# Binder mutations against a DUF3572 domain-containing protein

The target is a DUF3572 domain-containing protein from Alphaproteobacteria.

Target sequence: MLGGNGKSMTVEKAEEIATEALLHLTRDPDQVGRFLAVSGIGPESIRTAASEPGFLAGVLEFLMTDEALLLAYCENAGVRPTMIAAARFVLAGDPADHV

Starting binder: PSLAEKEENARKLAKLIEELEAVGEISLESFKEKVDQFNELFIAAFPTRKIRRLAEKLSENIAKIFEADPQFGKFVLLIAAYSLLFIMERNIAR

Predicted structure:
């Protein structure tokens, strides 16, 4: 099992982790609502925002700002917090570089 | 998945998004069908046991959100769908 144990985090794995994190927020409508509010995402901007390269990284950033939420996600998903940080770093890279 | 399968799945997801954006009022039953369609595409993109289990929980979570606030439930599903479509389109472009 390659869970980032000394190997580079792949974009594909980081996207999987971030998508799982996004869907984890749906467990609590207040948390998903908070994410959307701090990100400035409303119904009129959803298509543009969700299509931006930094969107998934923003999900992980939100998760990392709330220790209780981060720990709950990590326990539920079987993911270490260091994997979240690694995934965020990979996704925050410039997509034009085609990592 | 083959390139043809990836393209078909992206087309299905784009159509699901279009349907969600076009509908005004939608019944809980019809909304649950949209969630099921999303889940099939989600699993196709990340075909693991972990994702199948997550998809089951997603159905329960989003249905509860929709029951409490239909517009917010629809908005949450749209967020997830647009995010998945972005991933699918990047994978095809390669």
């Amino acid at each position: 099992m390659l869970g980032g144990n000394g190997k580079s985090m792949t974009v594909e794995k980081a996207e999987e982790i971030a998508t799982e994190a996004l869907l984890h927020l749906t467990r609590d409508p207040d948390q998903v609502g908070r994410f959307l509010a701090v990100s400035g995402i409303g119904p009129e901007s959803i298509r543009t925002a969700a299509s931006e390269p930094g969107f998934l990284a923003g999900v992980l950033e939100f998760l990392m700002t709330d220790e209780a939420l981060l720990l709950a996600y990590c326990e539920n998903a079987g993911v270490r917090p260091t994997m979240i940080a690694a995934a965020r770093f990979v996704l925050a890279g410039d997509p034009a570089d085609h990592v | 998945p083959s390139l043809a399968e990836k393209e078909e799945n992206a087309r299905k997801l784009a159509k699901l998004i279009e349907e969600l954006e076009a509908v005004g009022e939608i019944s809980l039953e019809s909304f649950k069908e949209k969630v099921d369609q999303f889940n099939e595409l989600f699993i196709a993109a990340f075909p693991t046991r972990k994702i199948r289990r997550l998809a089951e929980k997603l159905s329960e979570n989003i249905a509860k959100i929709f029951e409490a606030d239909p517009q917010f439930g629809k908005f949450v599903l749209l967020i997830a769908a647009y995010s998945l479509l972005f991933i699918m389109e990047r994978n095809i472009a390669r």

Nothing here is measured in the lab: every structure and every outcome is a computational prediction.

## Helices 3 and 4 along the target's hydrophobic face

The first trial is L58F, in binder helix 3, where the leucine rests against target L23. The mutant is predicted to bind far more tightly and becomes the working design. F58 keeps target L23 and also reaches T26, so the larger ring probably covers surface that leucine leaves open.

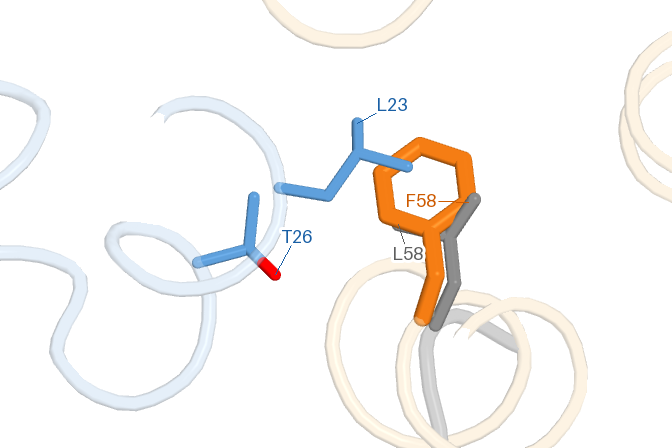
L58F, with the old side chain in gray, the new one in orange, and target L23 and T26 in blue. These views use one predicted model apiece and draw its polar contacts as dashes; only those that persist from model to model count as bonds in the text.

Next come F46V and S83N. The binder's loop residue F46 lies against target E16, and its S83, in helix 4, against target F55. The pair ranks lower and is dropped. V46 still meets target E16, while N83 touches target F55 and L56 and hydrogen bonds to the backbone of A50. Binder I51, however, loses target E20. Either a smaller loop residue or the cost of burying an amide could be responsible.

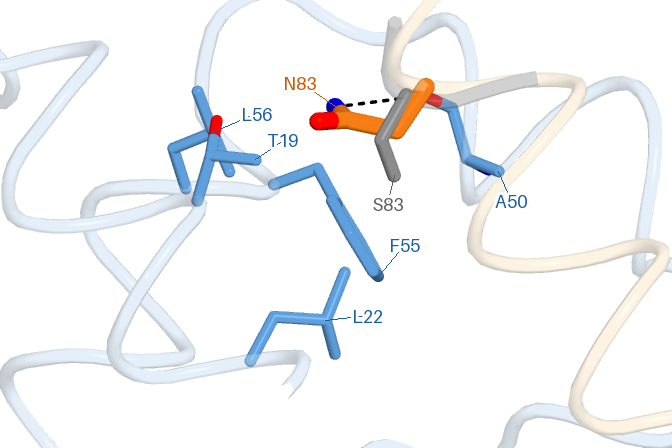
S83N among target A50, F55 and L56.

K57R changes a helix 3 lysine that only grazes target N76, and F86L replaces a helix 4 ring lying across target S51, E52 and P53. The ranking hardly moves, and neither is kept. R57 sits near the like charge of target R27, and L86 makes only glancing contact. The ring's packing seems dispensable, at least in this pairing.

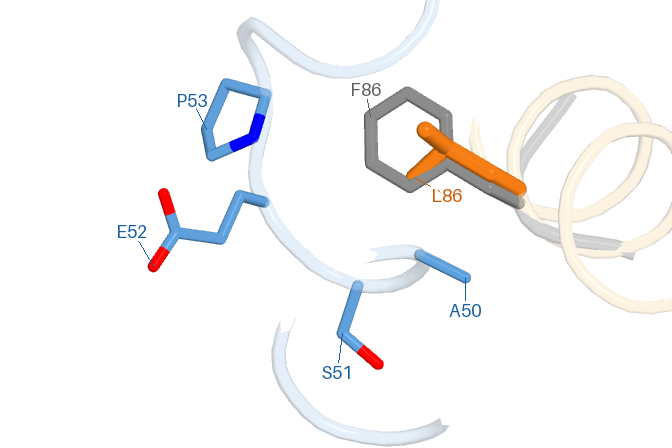
F86L beside target S51, E52 and P53.

S83L, on its own, replaces the serine that touches target F55. It is computed to be unfavorable, so serine stays. The leucine reaches more of the target, namely T19, L22, F55 and L56, but binder F86 loses target P53. My reading is that the space suits a small residue, and that extra bulk shifts the next turn of helix 4.

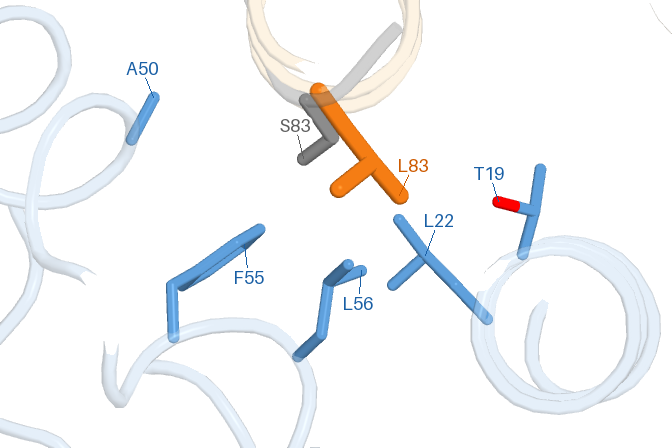
S83L with target T19, L22, F55 and L56.

F72I and A80F both fall in helix 4, where F72 contacts target V32 and L36 and A80 scarcely reaches target L22 and L23. This variant is predicted to bind more weakly and is set aside. I72 has no stable contact, whereas F80 meets target L22, L23 and T26. Binder N61 gains a hydrogen bond to target T26, but binder F42, I51 and F58 lose target L23, E20 and T26, respectively. The missing ring at 72, crowding at 80, or both may be the cause.

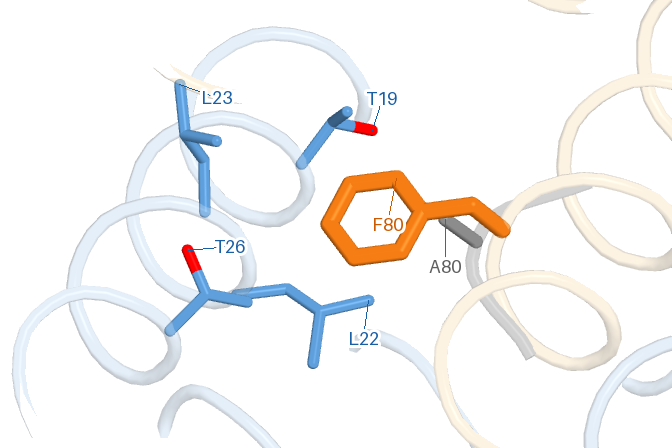
A80F facing target L22, L23 and T26.

In the following trial, I51H alters a helix 3 residue resting on target E20, and F86R replaces the ring over target S51, E52 and P53. The result is about level with the working design, which stands. H51 hydrogen bonds to target E16 and E20, while R86 merely brushes the target. Binder F38 and L78 pick up target L23 and I46, respectively, and binder S83 loses target F55. Gains and losses may cancel, or none may matter much.

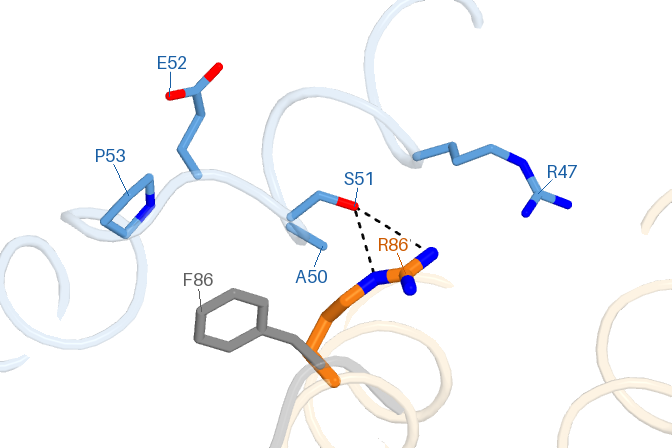
F86R near target A50, S51, E52 and P53.

L54F and F58K change neighboring turns of helix 3, where L54 lies by target E20 and L23 and F58 covers target L23 and T26. The variant ranks far lower and is discarded. No reliable bound arrangement is predicted, so there are no new contacts to interpret. A charged lysine against target L23 is a plausible cause, but so is an oversized ring at 54.

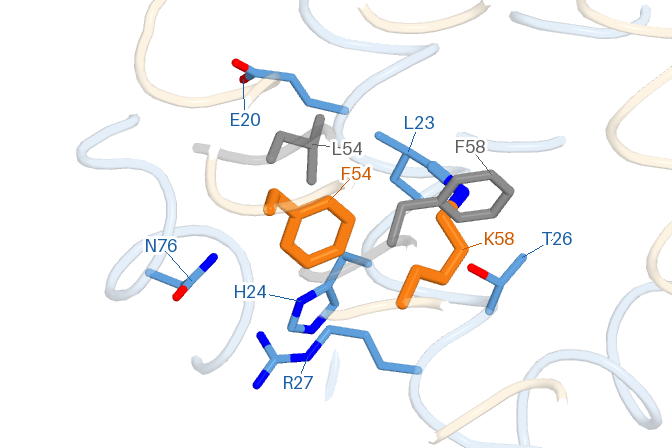
F58K and L54F, with target E20, L23 and T26.

F75Y is now paired with A80F. Binder F75 nestles among target L36, I41, G42, P43 and I46, while A80 is just within reach of target L22 and L23. Predicted binding is essentially unchanged, and neither mutation is carried forward. Y75 hydrogen bonds to the backbone of target I41 and G42, and F80 again meets target L22, L23 and T26. Binder N61 gains its hydrogen bond to target T26, and binder I79 loses target L22. Since A80F is tolerated here, F72I looks the likelier cause of the earlier loss, though no trial isolates it.

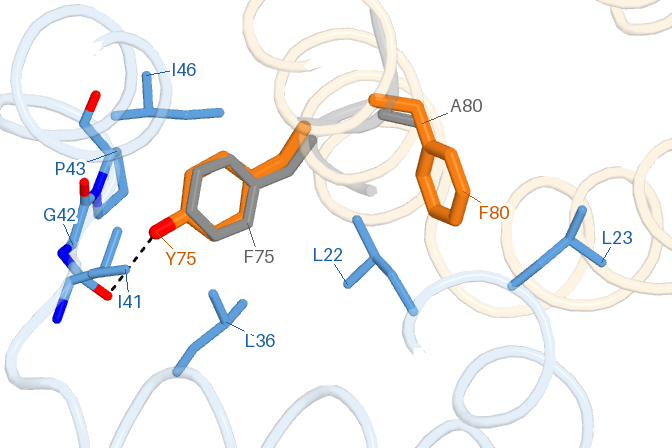
F75Y and A80F with target L22, L23, I41 and G42.

I79V and I87V each remove a methyl group from helix 4. I79 contacts target L22, L36, I46 and F55, and I87 contacts target E15 and L56. Together they are computed to be favorable, and both enter the working design. V79 keeps the same partners, and V87 keeps only target E15. Elsewhere, binder F38, F46 and F72 gain target L23, T19 and G33, respectively. Smaller side chains may let the binder settle closer, but the credit cannot be divided between them.

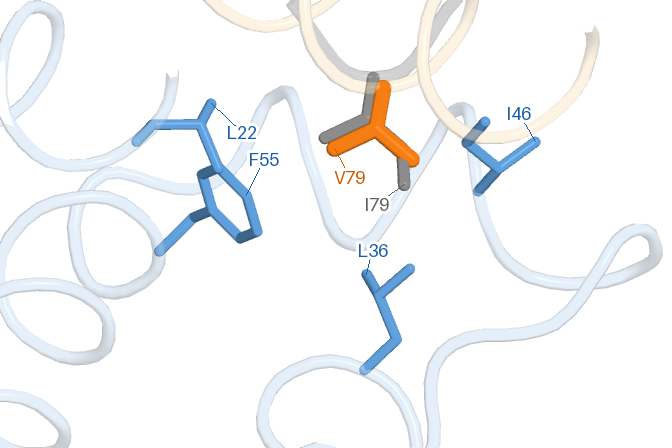
I79V surrounded by target L22, L36, I46 and F55.

## The ends of helix 3 and the target's glutamates

I65Y changes a helix 3 residue touching target T26 and P29, while R94Q replaces the C-terminal arginine, which forms a salt bridge with target E12. The pair ranks lower and is not kept. Y65 retains its packing and adds hydrogen bonds to the backbone of target T26 and D28, but Q94 has no lasting contact and binder F72 loses target L36. The tyrosine may disturb nearby packing; this trial cannot tell whether the lost salt bridge matters.

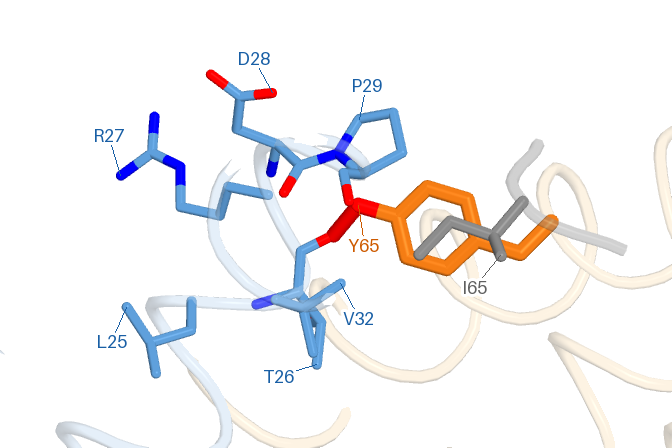
I65Y next to target T26, D28 and P29.

At the other end of helix 3 are K50R and L54A. In the working design, K50 only skims target A77 and V79, and L54 leans on target E20. This variant is predicted to bind far more tightly, and both mutations are adopted. R50 forms salt bridges with target E16 and E20, despite the nearby positive charge of K13. A54 still touches target E20. Binder I51 gains target E16, binder F46 trades target T19 for E15, and binder F72 loses target G33. Charge pairing, less bulk against target E20, or both could explain the gain.

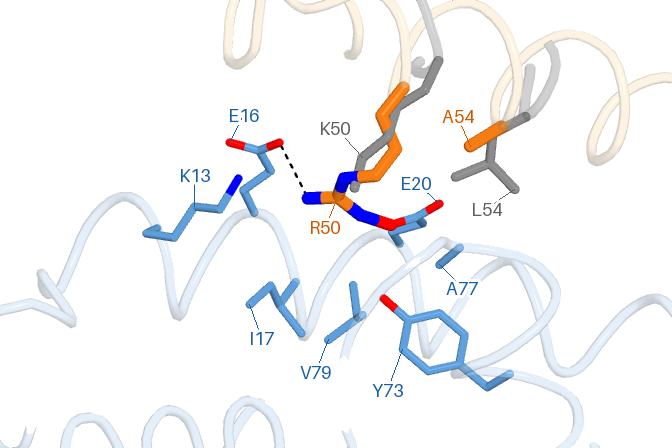
K50R and L54A opposite target K13, E16 and E20.

## Around the rim of the interface

F75R alone replaces the ring that sits among target L36, I41, G42, P43 and I46. The computed effect is neutral, and phenylalanine stays. R75 keeps only target P43 and I46. Its aliphatic stem may supply enough packing while the charged tip remains in water.

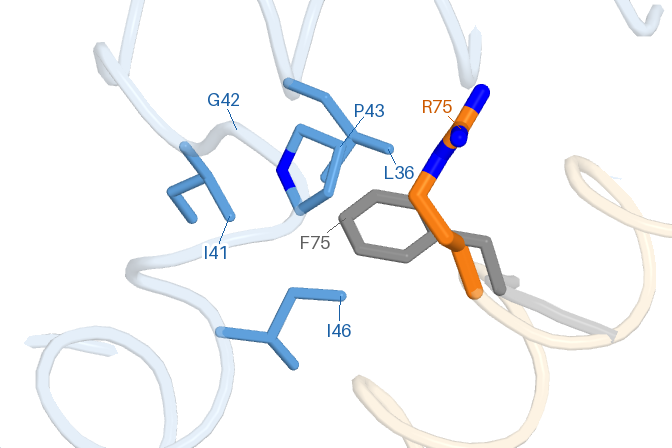
F75R with target L36, I41, G42, P43 and I46.

R50K restores the lysine in place of the arginine bridging target E16 and E20, and N61S shortens a helix 3 residue lying on target T26 and R27. The variant ranks about the same, leaving the working design as it is. K50 gives up the salt bridges for a hydrogen bond to the backbone of target A77. S61 keeps its partners and hydrogen bonds to target T26. This hints that A54 matters more than R50 in the earlier gain, although S61 could be compensating.

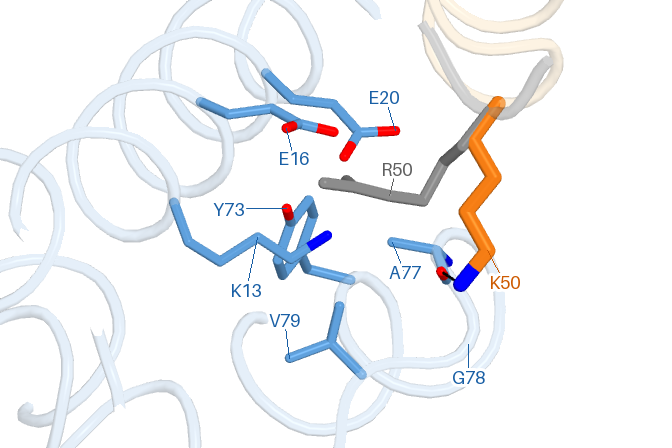
R50K with target E16, E20 and A77.

A22G, at a helix 1 position with no persistent target contact, is combined with F75R, at the ring beside the target's I41 to P43 loop. Predicted binding holds steady, and neither is retained. G22 makes no stable contact either, and R75 again touches target P43 and I46. Target R47 loses its salt bridge with binder E21 and its hydrogen bond with binder Y82, which suggests that these polar links contribute little.

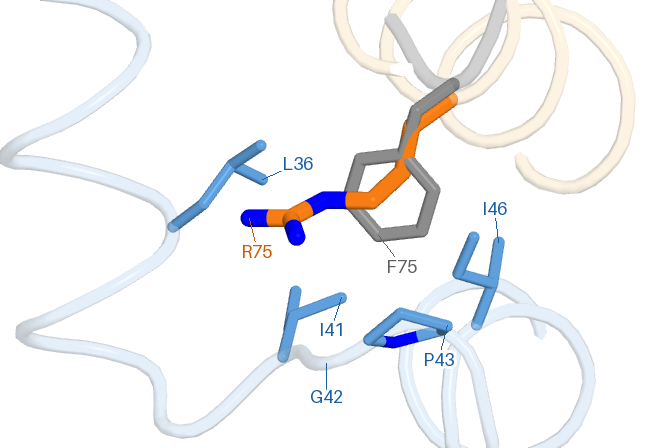
F75R, from the variant that also carries A22G, beside target P43 and I46.

R94V replaces the terminal arginine, which now pairs with target E12 and E15. There is no appreciable change in rank, and arginine remains. V94 does not engage the target. Salt bridges at a chain end are often exposed and mobile, which may be why these seem expendable. That also points toward I65Y as the liability in its pairing with R94Q, although the background and substitution differ.

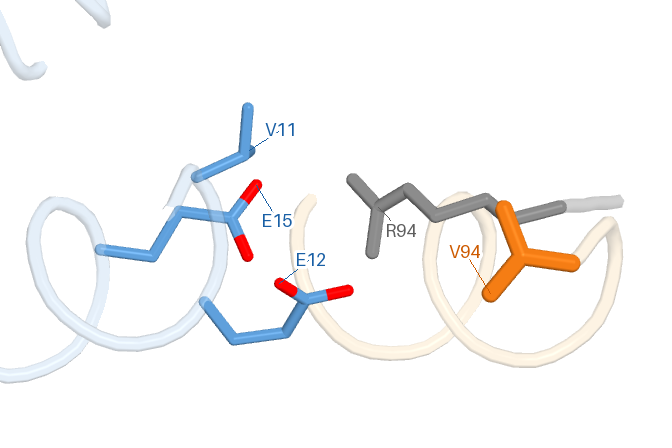
R94V near target V11, E12 and E15.

V76A trims a helix 4 residue touching target V32, and R94A removes the salt bridges to target E12 and E15. The combination is computed to be neutral and is not taken up. Neither alanine holds a steady contact. Binder R90 now lies against target V11 and E15, and binder V79 exchanges target L36 for L22, so small adjustments may absorb the losses.

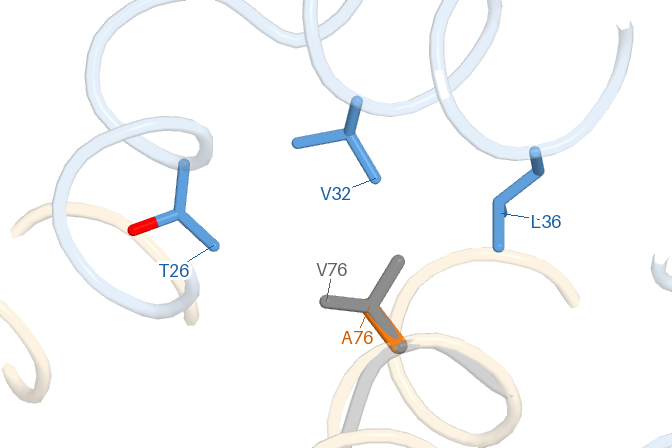
V76A with target T26, V32 and L36.

## The interface as a whole

The best design carries K50R, L54A, L58F, I79V and I87V. It ranks far higher than the starting binder, and its interface is predicted with confidence.

Final binder: PSLAEKEENARKLAKLIEELEAVGEISLESFKEKVDQFNELFIAAFPTRRIRRAAEKFSENIAKIFEADPQFGKFVLLVAAYSLLFVMERNIAR

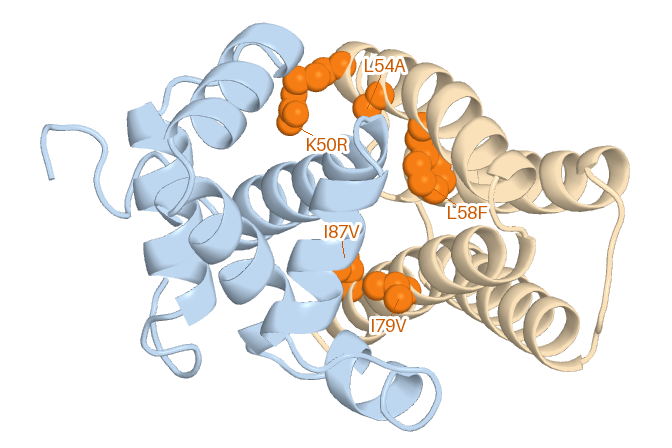
The final complex, with the target in pale blue, the binder in pale orange, and side chains that differ from the start as orange spheres.

The predictions favor a binder that lays helices 3 and 4 over the target's hydrophobic surface. The clearest preference is phenylalanine at binder position 58, covering target L23 and T26. A ring at 72, over target V32 and L36, also seems worth keeping. Around these, the predictions favor modest side chains: serine at 83 against target F55 and, on the evidence of paired mutations, valines at 79 and 87 and alanine at 54. That alanine comes with arginine at 50, facing target E16 and E20, though lysine ranks similarly alongside N61S.

Binder positions 75, 76, 86 and 94 tolerate the substitutions tried, and extra hydrogen bonds are no guarantee of a higher rank. The predictions argue against leucine at 83 and, less certainly, asparagine there or tyrosine at 65. Above all, they disfavor combining a bulky ring at 54 with a lysine at 58, against target L23.